Designing a minibinder against DNA polymerase III subunit chi from Alteromonas

Target, DNA polymerase III subunit chi: MPQVVFYQLVDSDNGVTAKASRLIADAYANKQKISVLCDTKAQAEQVDELLWQLPADRFVPHNLYGEGPPSGTPVEICWQPQQVARRQMVVNVGSGMIPSPNNHRKIIDFVPVDEKAKQAARVRYKNYQQAGCSMQFQSASS
Starting binder, 94 residues: MSEKEELEEMREIVELLKKDLSLEERVEIIDEAFEKRGRSLPADPENAEIYRRQRKLIIERIRETKSEENIEEYVQQLFNLGRTLARIEKRRKR

In silico complex, binder last:
Amino acid sequence: MPQVVFYQLVDSDNGVTAKASRLIADAYANKQKISVLCDTKAQAEQVDELLWQLPADRFVPHNLYGEGPPSGTPVEICWQPQQVARRQMVVNVGSGMIPSPNNHRKIIDFVPVDEKAKQAARVRYKNYQQAGCSMQFQSASS
Amino acid sequence: MSEKEELEEMREIVELLKKDLSLEERVEIIDEAFEKRGRSLPADPENAEIYRRQRKLIIERIRETKSEENIEEYVQQLFNLGRTLARIEKRRKR
């Protein structure tokens, strides 16, 4: 049964990628493999650049899908759902639902501040719940 | 340099670093492969310091590891950093 955690964002958050980078670095420190799903290759390239920067003074081995060694890299950054490999954790910085949630132990998703994007997040939440996932929500005040 | 030539260069570096070398010998191999071959940091001062710090962390990991799997991963990460920097420079020059 996959665990799905939605993190609520506020205006003072430096975008979903800053919070995502800390979650990714902690998972890597726990020897987990991670996929990051973006909406576009341009967004994936931005995540790639940011993971060299954040978290500060942390080293998180990563690459864009298709650029890694045959043995794989702890963090792979994807921009199409079919690129998401069977890994312990998936971080969704895109707008679509993670495909085949049961392939993963943990799925990280976000509730952005923008109302239209927030509504899309509510749809994803409901879809994961209907798929039988264990749902958790982390409010901005917690 | 073509993707095939880059992969071959990466493999050569990994094989050299797998040898039972002193720290000084590892540093020389890393310096020759990455610094002397023109894999320089970008001119943009803001990004240069961030990427310098990441490069330093990777190099320290290469210097200290005895794991062949880690050597391959860390050397690959130096090449990946180079790809990221090249992409940033192309975007800025457009």

Every structure and every verdict on binding below comes from computer prediction; nothing here was measured.

1. Q: Start with three mutations on the binder's fourth helix: E to G at position 72, L to W at position 81 and R to K at position 87. E72 has no steady contact with the target, L81 packs against the target's W52, and R87 packs on the target's E45 and forms salt bridges with its E45 and D48. How is this variant predicted to fare compared with the starting design?
A: Far worse, by prediction. The model no longer places the binder on the target with confidence, so there are no new contacts to read. Lysine keeps the positive charge of arginine but offers fewer ways to hydrogen bond, which may matter beside two acids. The three mutations came together, though, so none can be blamed alone. The starting design remains the running best.

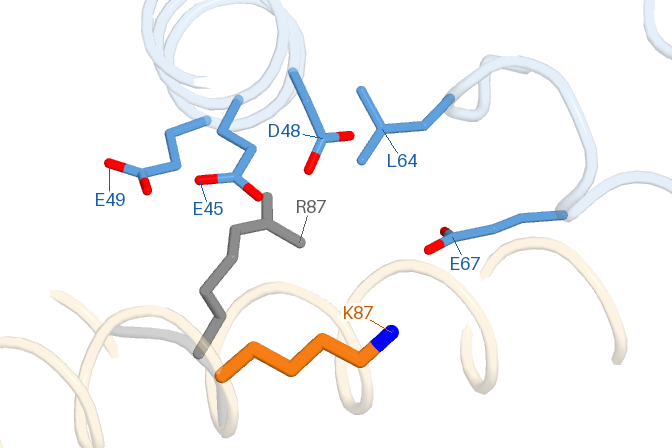
R to K at position 87, laid onto the earlier design's pose, with the old side chain in gray, the new one in orange and target residues E45, D48, E49, L64 and E67 in blue. In every panel, a dashed line is a polar contact in that particular model; the text goes by what most predictions agree on, which may be fewer bonds.

2. Q: Would Q to Y at position 54, Y to F at position 74 and Q to E at position 77 together be a predicted gain or loss for binding? Q54, on the third helix, packs on the target's W52 and hydrogen bonds to the backbone of its W52 and R58. On the fourth helix, Y74 packs on the target's F59, while Q77 touches the target's W52, F59 and P61 and hydrogen bonds to the backbone of H62.
A: A loss, and a large one in the predictions. Again the binder has no dependable position on the target. Two of the mutations remove a neutral amide that was hydrogen bonding to target backbone, which is a plausible source of trouble, but the variant can't separate them. The running best is unchanged.

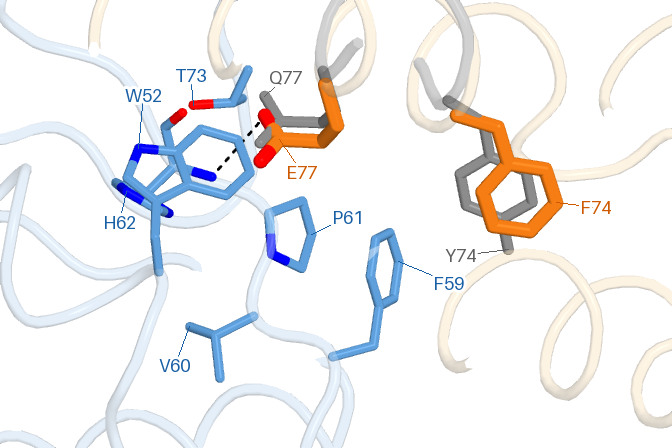
Q to E at position 77 and Y to F at position 74, near target residues W52, F59, V60, P61, H62 and T73.

3. Q: Does Q to N at position 76 show enhanced predicted affinity over the running best? Q76 sits on the fourth helix and packs on the target's P69.
A: Yes, enhanced, according to the model. N76 still packs on P69 and adds a hydrogen bond to the target's T73. Nearby, the binder's L57 now packs on the target's F59, Q77 also hydrogen bonds to the backbone of V60, and N80 packs on W52. Asparagine is shorter than glutamine but carries the same amide, so it may suit this close quarter of the surface better. This variant becomes the running best, and N76 is carried forward.

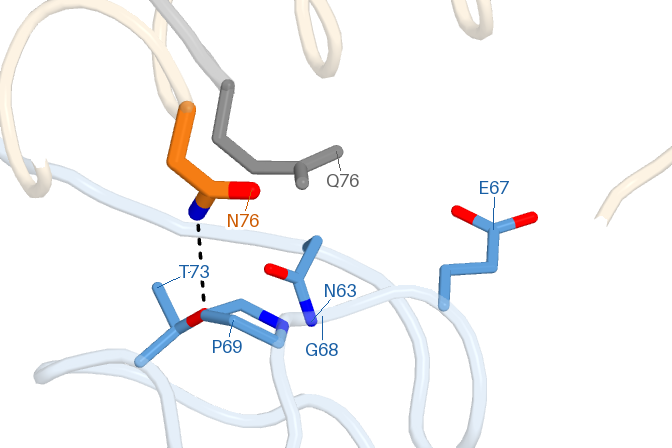
Q to N at position 76, near target residues N63, E67, G68, P69 and T73.

4. Q: Does R to K at position 61 cost us anything in predicted binding? R61 is near the end of the third helix, where it packs on the target's F59.
A: No cost; predicted binding holds at about the same level. K61 also packs on F59. Both side chains are long and positively charged, which probably explains why the swap changes so little. With no gain to keep, the running best retains R61.

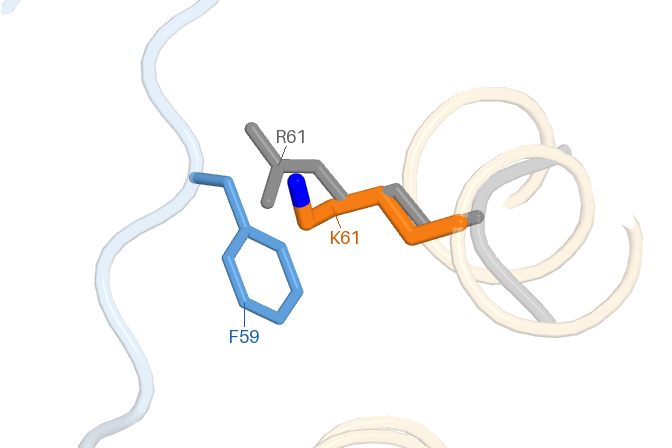
R to K at position 61, beside target residue F59.

5. Q: How is a variant with E to N at position 72, R to D at position 83 and R to Y at position 87 predicted to fare against the running best? All three are on the fourth helix. E72 only grazes the target's S71. R83 packs on the target's E67, with a salt bridge and a hydrogen bond to its backbone. R87 packs on the target's E45 and makes salt bridges with E45, D48 and E67.
A: It fares far worse in the predictions, with no reliable placement on the target. Two positive charges facing target acids are gone, and one has become negative, so lost attraction and new repulsion are likely contributors. Their shares can't be told apart here. The running best stands.

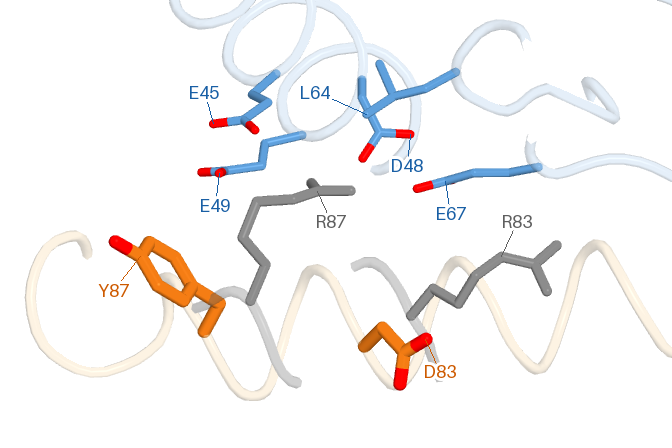
R to Y at position 87 and R to D at position 83, laid onto the earlier design's pose near target residues E45, D48, E49, L64 and E67.

6. Q: Would Y to G at position 51, Q to N at position 54 and I to W at position 88 be a predicted gain or loss? Y51 and Q54 share the third helix and both pack on the target's W52; Q54 also hydrogen bonds to the backbone of W52 and R58. I88, on the fourth helix, packs on the target's E49.
A: A loss in the predictions, though the binder keeps its place. G51 has no steady contact. N54 still packs on W52 and bonds to its backbone, but no longer reaches R58. W88 packs on E49 and adds a hydrogen bond to it. Elsewhere, N76 loses its bond to T73, and Q77 loses its contacts with F59 and the V60 backbone. Glycine's missing side chain and asparagine's shorter one probably weaken the hold around W52, but the mutations were not tested singly. The running best is kept.

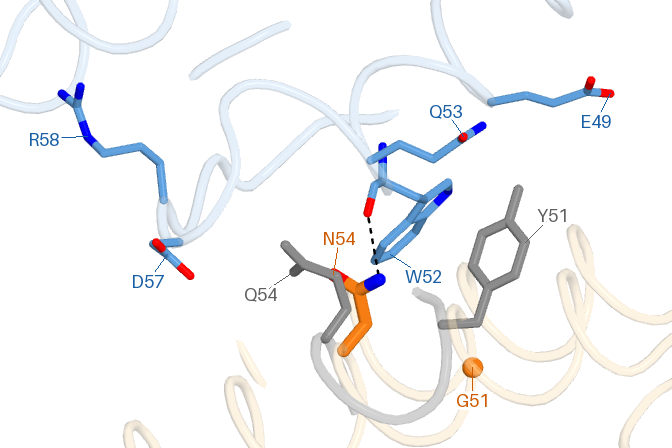
Q to N at position 54 and Y to G at position 51, near target residues E49, W52, Q53, D57 and R58.

7. Q: Does R to Y at position 87, now on its own, show enhanced predicted affinity over the running best? R87 packs on the target's E45 and makes salt bridges with E45, D48 and E67.
A: No, strongly diminished in the model. This single mutation is enough to leave the binder without a trustworthy position. Tyrosine is large and can hydrogen bond, but it carries no positive charge to answer the target's acids, which is the likeliest reason. R87 stays in the running best.

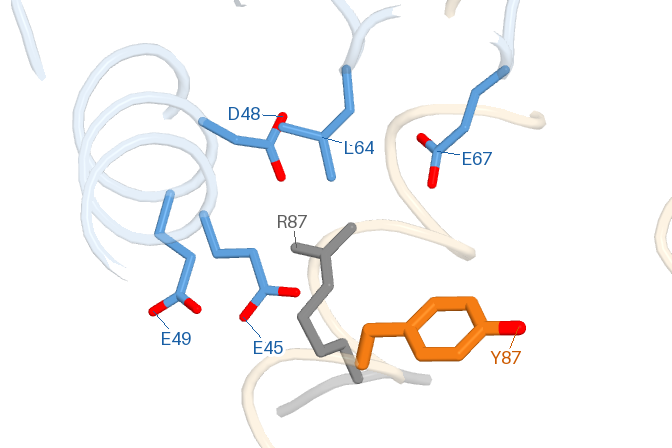
R to Y at position 87, laid onto the earlier design's pose near target residues E45, D48, E49, L64 and E67.

8. Q: Does combining M to E at position 10, N to S at position 47 and Y to V at position 74 cost us anything in predicted binding? M10, on the first helix, lightly touches the target's P69. N47, on the third, lightly touches Q53. Y74, on the fourth, packs on F59.
A: No, the variant gains predicted binding. Yet none of the three new residues holds a steady contact. The binder's R53 now packs on the target's A56, and its L57 on D57 and R58. In exchange, Y51 and I58 lose their packing on W52, and E73 loses a hydrogen bond to Y28. These contacts don't clearly explain the improvement, nor show which mutation matters. All three are carried forward with N76 in the new running best.

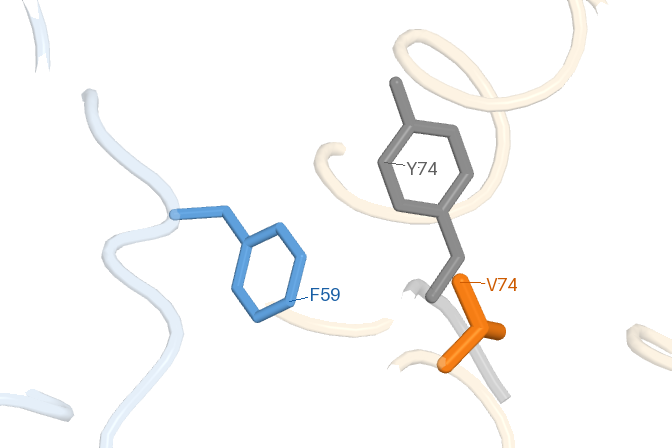
Y to V at position 74, near target residue F59.

9. Q: How is I to M at position 88 predicted to fare against the new running best? I88 packs on the target's E49 from the fourth helix.
A: About equally, by prediction. M88 packs on E49 as well. Isoleucine and methionine are both greasy and similar in size, so the likely reading is that this spot accepts either. The running best keeps I88.

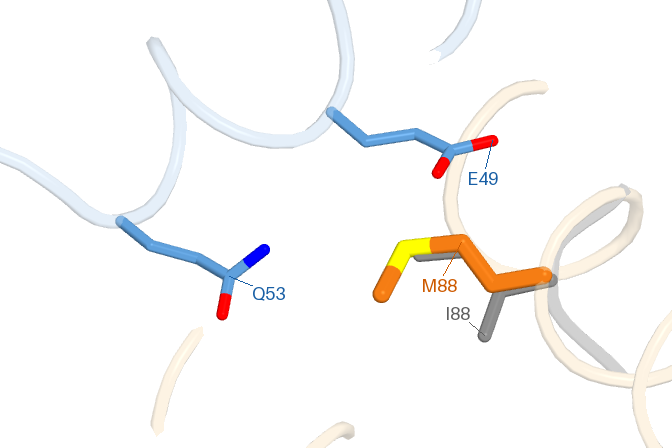
I to M at position 88, near target residues E49 and Q53.

10. Q: Would Q to V at position 54, N to M at position 76 and R to Y at position 87 be a predicted gain or loss? Q54 packs on the target's W52 and hydrogen bonds to the backbone of W52 and R58. N76 packs on G68 and P69 and hydrogen bonds to the backbone of E67. R87 packs on E45, hydrogen bonds to its backbone, and makes salt bridges with E45, D48 and E49.
A: A heavy predicted loss, with no dependable pose to inspect. Tyrosine at 87 was already enough to cause this in the earlier running best, so it is a strong suspect. Trading two amides for greasy side chains may add to the damage, but this variant can't show that. The running best is unchanged.

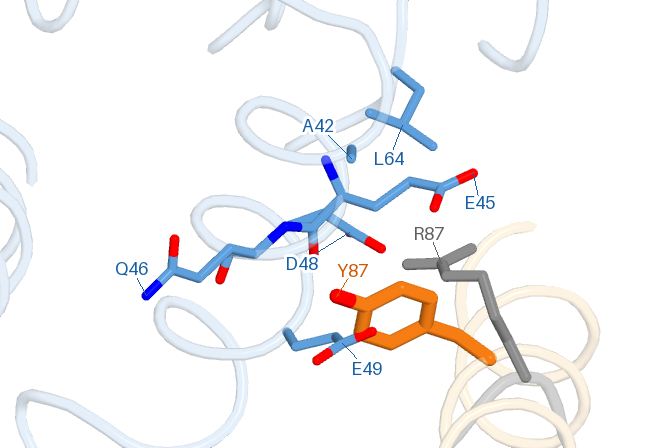
R to Y at position 87, laid onto the earlier design's pose near target residues A42, E45, Q46, D48, E49 and L64.

11. Q: Does E to L at position 73 show enhanced predicted affinity over the running best? E73, on the fourth helix, packs on the target's P61.
A: No, comparable in the model. L73 keeps the contact with P61 and adds one with T73 of the target. Since an uncharged side chain does as well here, the negative charge of glutamate is probably not essential. E73 remains in the running best.

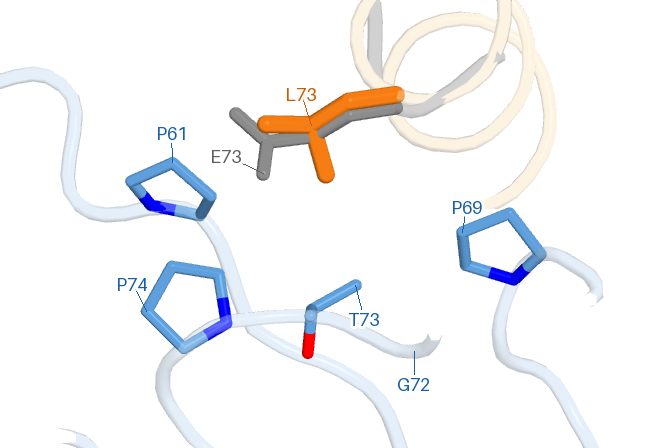
E to L at position 73, near target residues P61, P69, G72, T73 and P74.

12. Q: Does T to S at position 84 cost us anything in predicted binding? T84, on the fourth helix, hydrogen bonds to the target's D48 and packs on E49 and W52.
A: Yes, some predicted binding is lost. S84 keeps the bond to D48, adds one to W52 and still packs on W52, but it lets go of E49. Away from the mutation, R53 loses A56 and R87 loses its salt bridge with E45. Serine lacks threonine's methyl group, so reduced packing is the likely cause. The running best keeps T84.

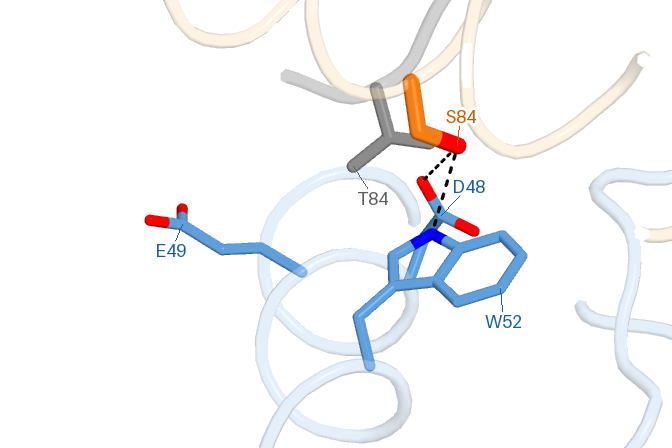
T to S at position 84, near target residues D48, E49 and W52.

13. Q: How is E to W at position 73 predicted to fare against the running best? E73 packs on the target's P61.
A: Worse, in the predictions, even though W73 packs on F59, P61 and P69. The contacts alone don't explain the drop. Tryptophan's bulk may be awkward to accommodate here, but that is only a guess. E73 stays.

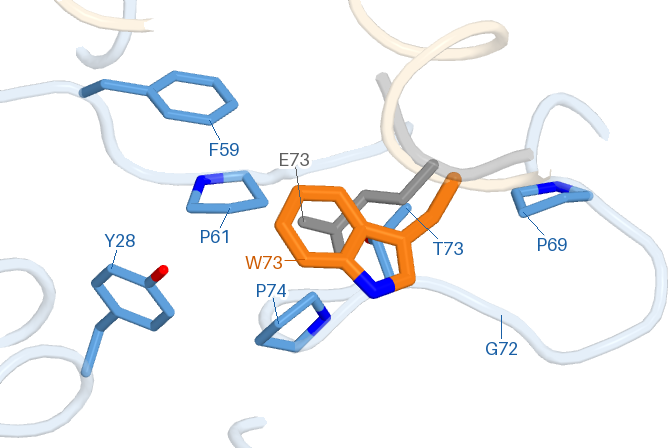
E to W at position 73, near target residues Y28, F59, P61, P69, G72, T73 and P74.

14. Q: Would E to D at position 72, R to K at position 87 and R to V at position 91 be a predicted gain or loss? E72 packs on the target's P70. R87 packs on E45, bonds to its backbone and makes salt bridges with E45, D48 and E49. R91, further along the fourth helix, makes a salt bridge with E49.
A: A loss, as modelled. D72 now packs on P69 and hydrogen bonds to S71 and its backbone, but K87 and V91 have no steady contacts. N80 also loses a bond to the backbone of E67, while R53 gains one to that of A56. The missing salt bridges probably outweigh what is gained at 72, though the variant doesn't divide the loss between 87 and 91. The running best stands.

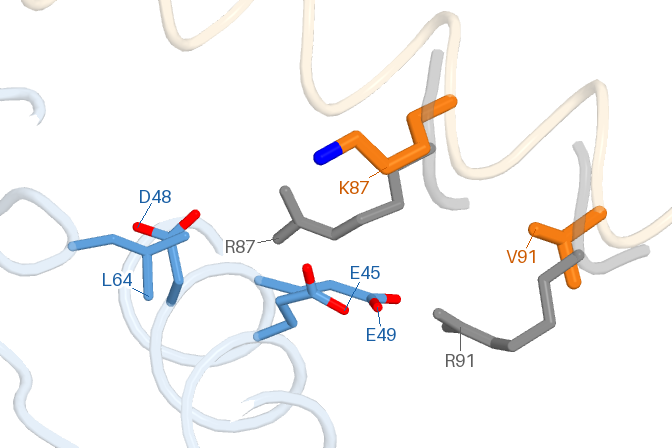
R to K at position 87 and R to V at position 91, near target residues E45, D48, E49 and L64.

15. Q: Does L to V at position 57 show enhanced predicted affinity over the running best? The binder's L57, on the third helix, packs on the target's D57 and R58.
A: No, diminished in the predictions. V57 packs on the target's D57 and F59 but gives up R58. Around it, R53 trades A56 for a salt bridge with D57, Q54 loses its bond to the R58 backbone, E72 leaves P70, and E73 gains contacts with Y28 and P74. Valine is smaller than leucine, so it may fill this spot less well. L57 is retained.

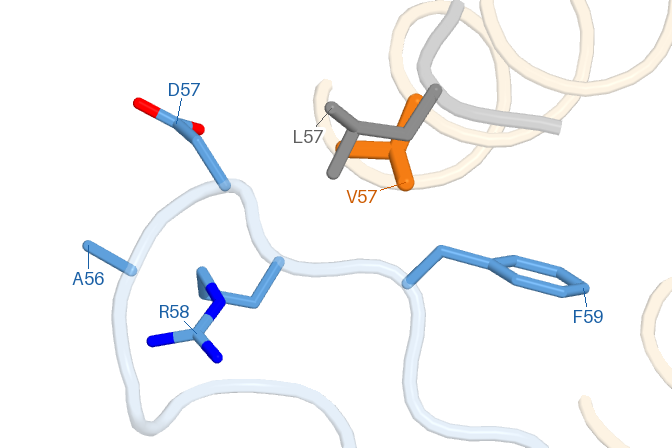
L to V at position 57, near target residues A56, D57, R58 and F59.

16. Q: Does combining R to D at position 53, R to F at position 61 and L to M at position 81 cost us anything in predicted binding? R53 packs on the target's A56, R61 packs on F59 and hydrogen bonds to Y28, and L81 packs on W52.
A: Yes, a great deal of predicted binding is lost. D53 has no steady contact, F61 keeps only F59, and M81 still packs on W52. E73 gains P74 and Q77 gains H62, but Q54, E72 and N76 lose their contacts with R58, P70 and the E67 backbone respectively. Phenylalanine can't replace arginine's hydrogen bond to Y28, which may be part of the problem; the rest can't be apportioned. The running best is unchanged.

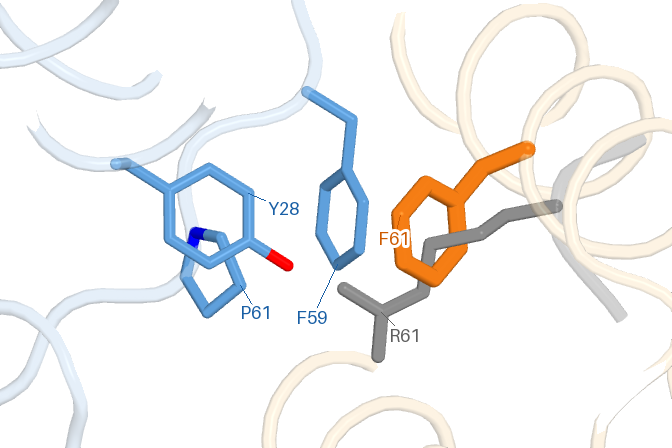
R to F at position 61, near target residues Y28, F59 and P61.

17. Q: How is E to D at position 73 predicted to fare against the running best? E73 packs on the target's P61.
A: Worse, by prediction. D73 only brushes P69, S71 and G72. E72 loses P70, N76 loses G68 and N80 loses the E67 backbone, while R53 gains a bond to the backbone of A56. Aspartate has the same charge but a shorter side chain, so lost reach is the likely reason. E73 remains.

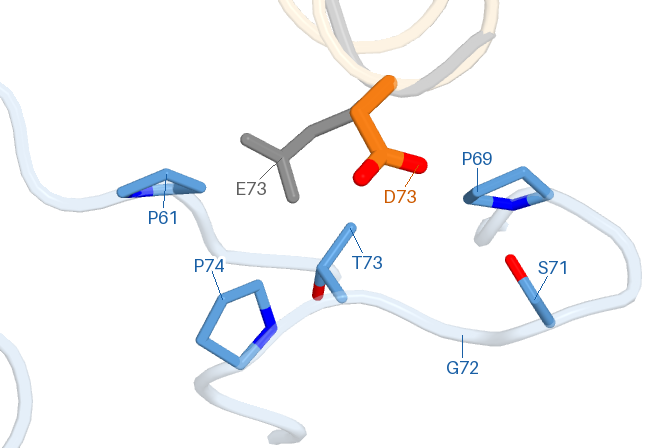
E to D at position 73, near target residues P61, P69, S71, G72, T73 and P74.

18. Q: Would E to V at position 72, E to K at position 73 and R to L at position 87 be a predicted gain or loss? E72 packs on the target's P70 and E73 on P61. R87 packs on E45, bonds to its backbone and makes salt bridges with E45, D48 and E49.
A: A loss, and a severe one in the model, which can't settle on a position for the binder. Leucine has no charge to pair with the target's acids, so the change at 87 is a likely contributor, but the other two can't be cleared. The running best carries through.

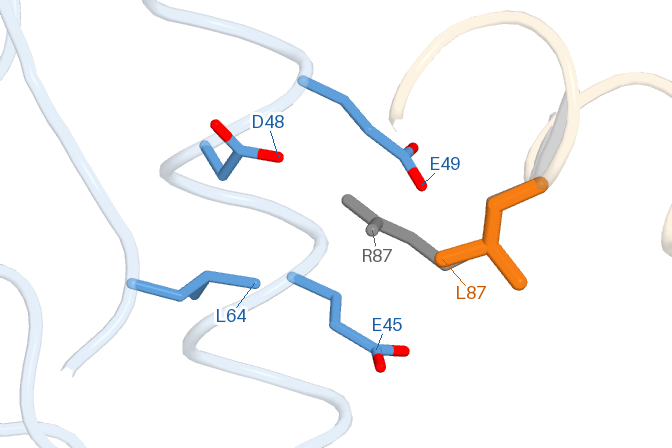
R to L at position 87, laid onto the earlier design's pose near target residues E45, D48, E49 and L64.

The overall best is therefore the variant carrying Q to N at 76, M to E at 10, N to S at 47 and Y to V at 74, predicted to bind far better than the starting design.

Final design: MSEKEELEEEREIVELLKKDLSLEERVEIIDEAFEKRGRSLPADPESAEIYRRQRKLIIERIRETKSEENIEEVVNQLFNLGRTLARIEKRRKR

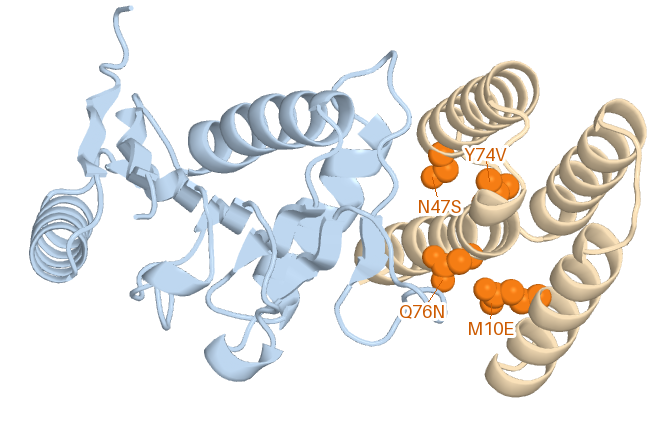
The whole final complex, with the target in pale blue, the binder in pale orange and the side chains that differ from the start as orange spheres.

What does this target want from a binder? The predictions favor two neighboring helices, the third and fourth, doing most of the work. The clearest demand is arginine at 87, facing the target's E45, D48 and E49: tyrosine alone is ruinous there, and lysine and leucine appear only in variants that lose. R91 adds a salt bridge with E49, though its value was never isolated.

Around the target's W52, the predictions favor leucine at 81, glutamine at 54 and 77, and threonine at 84. Only threonine's advantage, over serine, comes from a single mutation. Leucine beats valine at 57, beside the target's D57 and R58. At 76, asparagine beats glutamine near E67, G68 and P69.

Some positions are more forgiving. Position 61 takes arginine or lysine beside F59, and 88 takes isoleucine or methionine beside E49. Position 73 accepts glutamate or leucine against P61, but not the shorter aspartate or the bulky tryptophan.

The things to avoid are giving up positive charge opposite the acidic residues, trimming side chains that fill their place, and assuming that more contacts mean better predicted binding.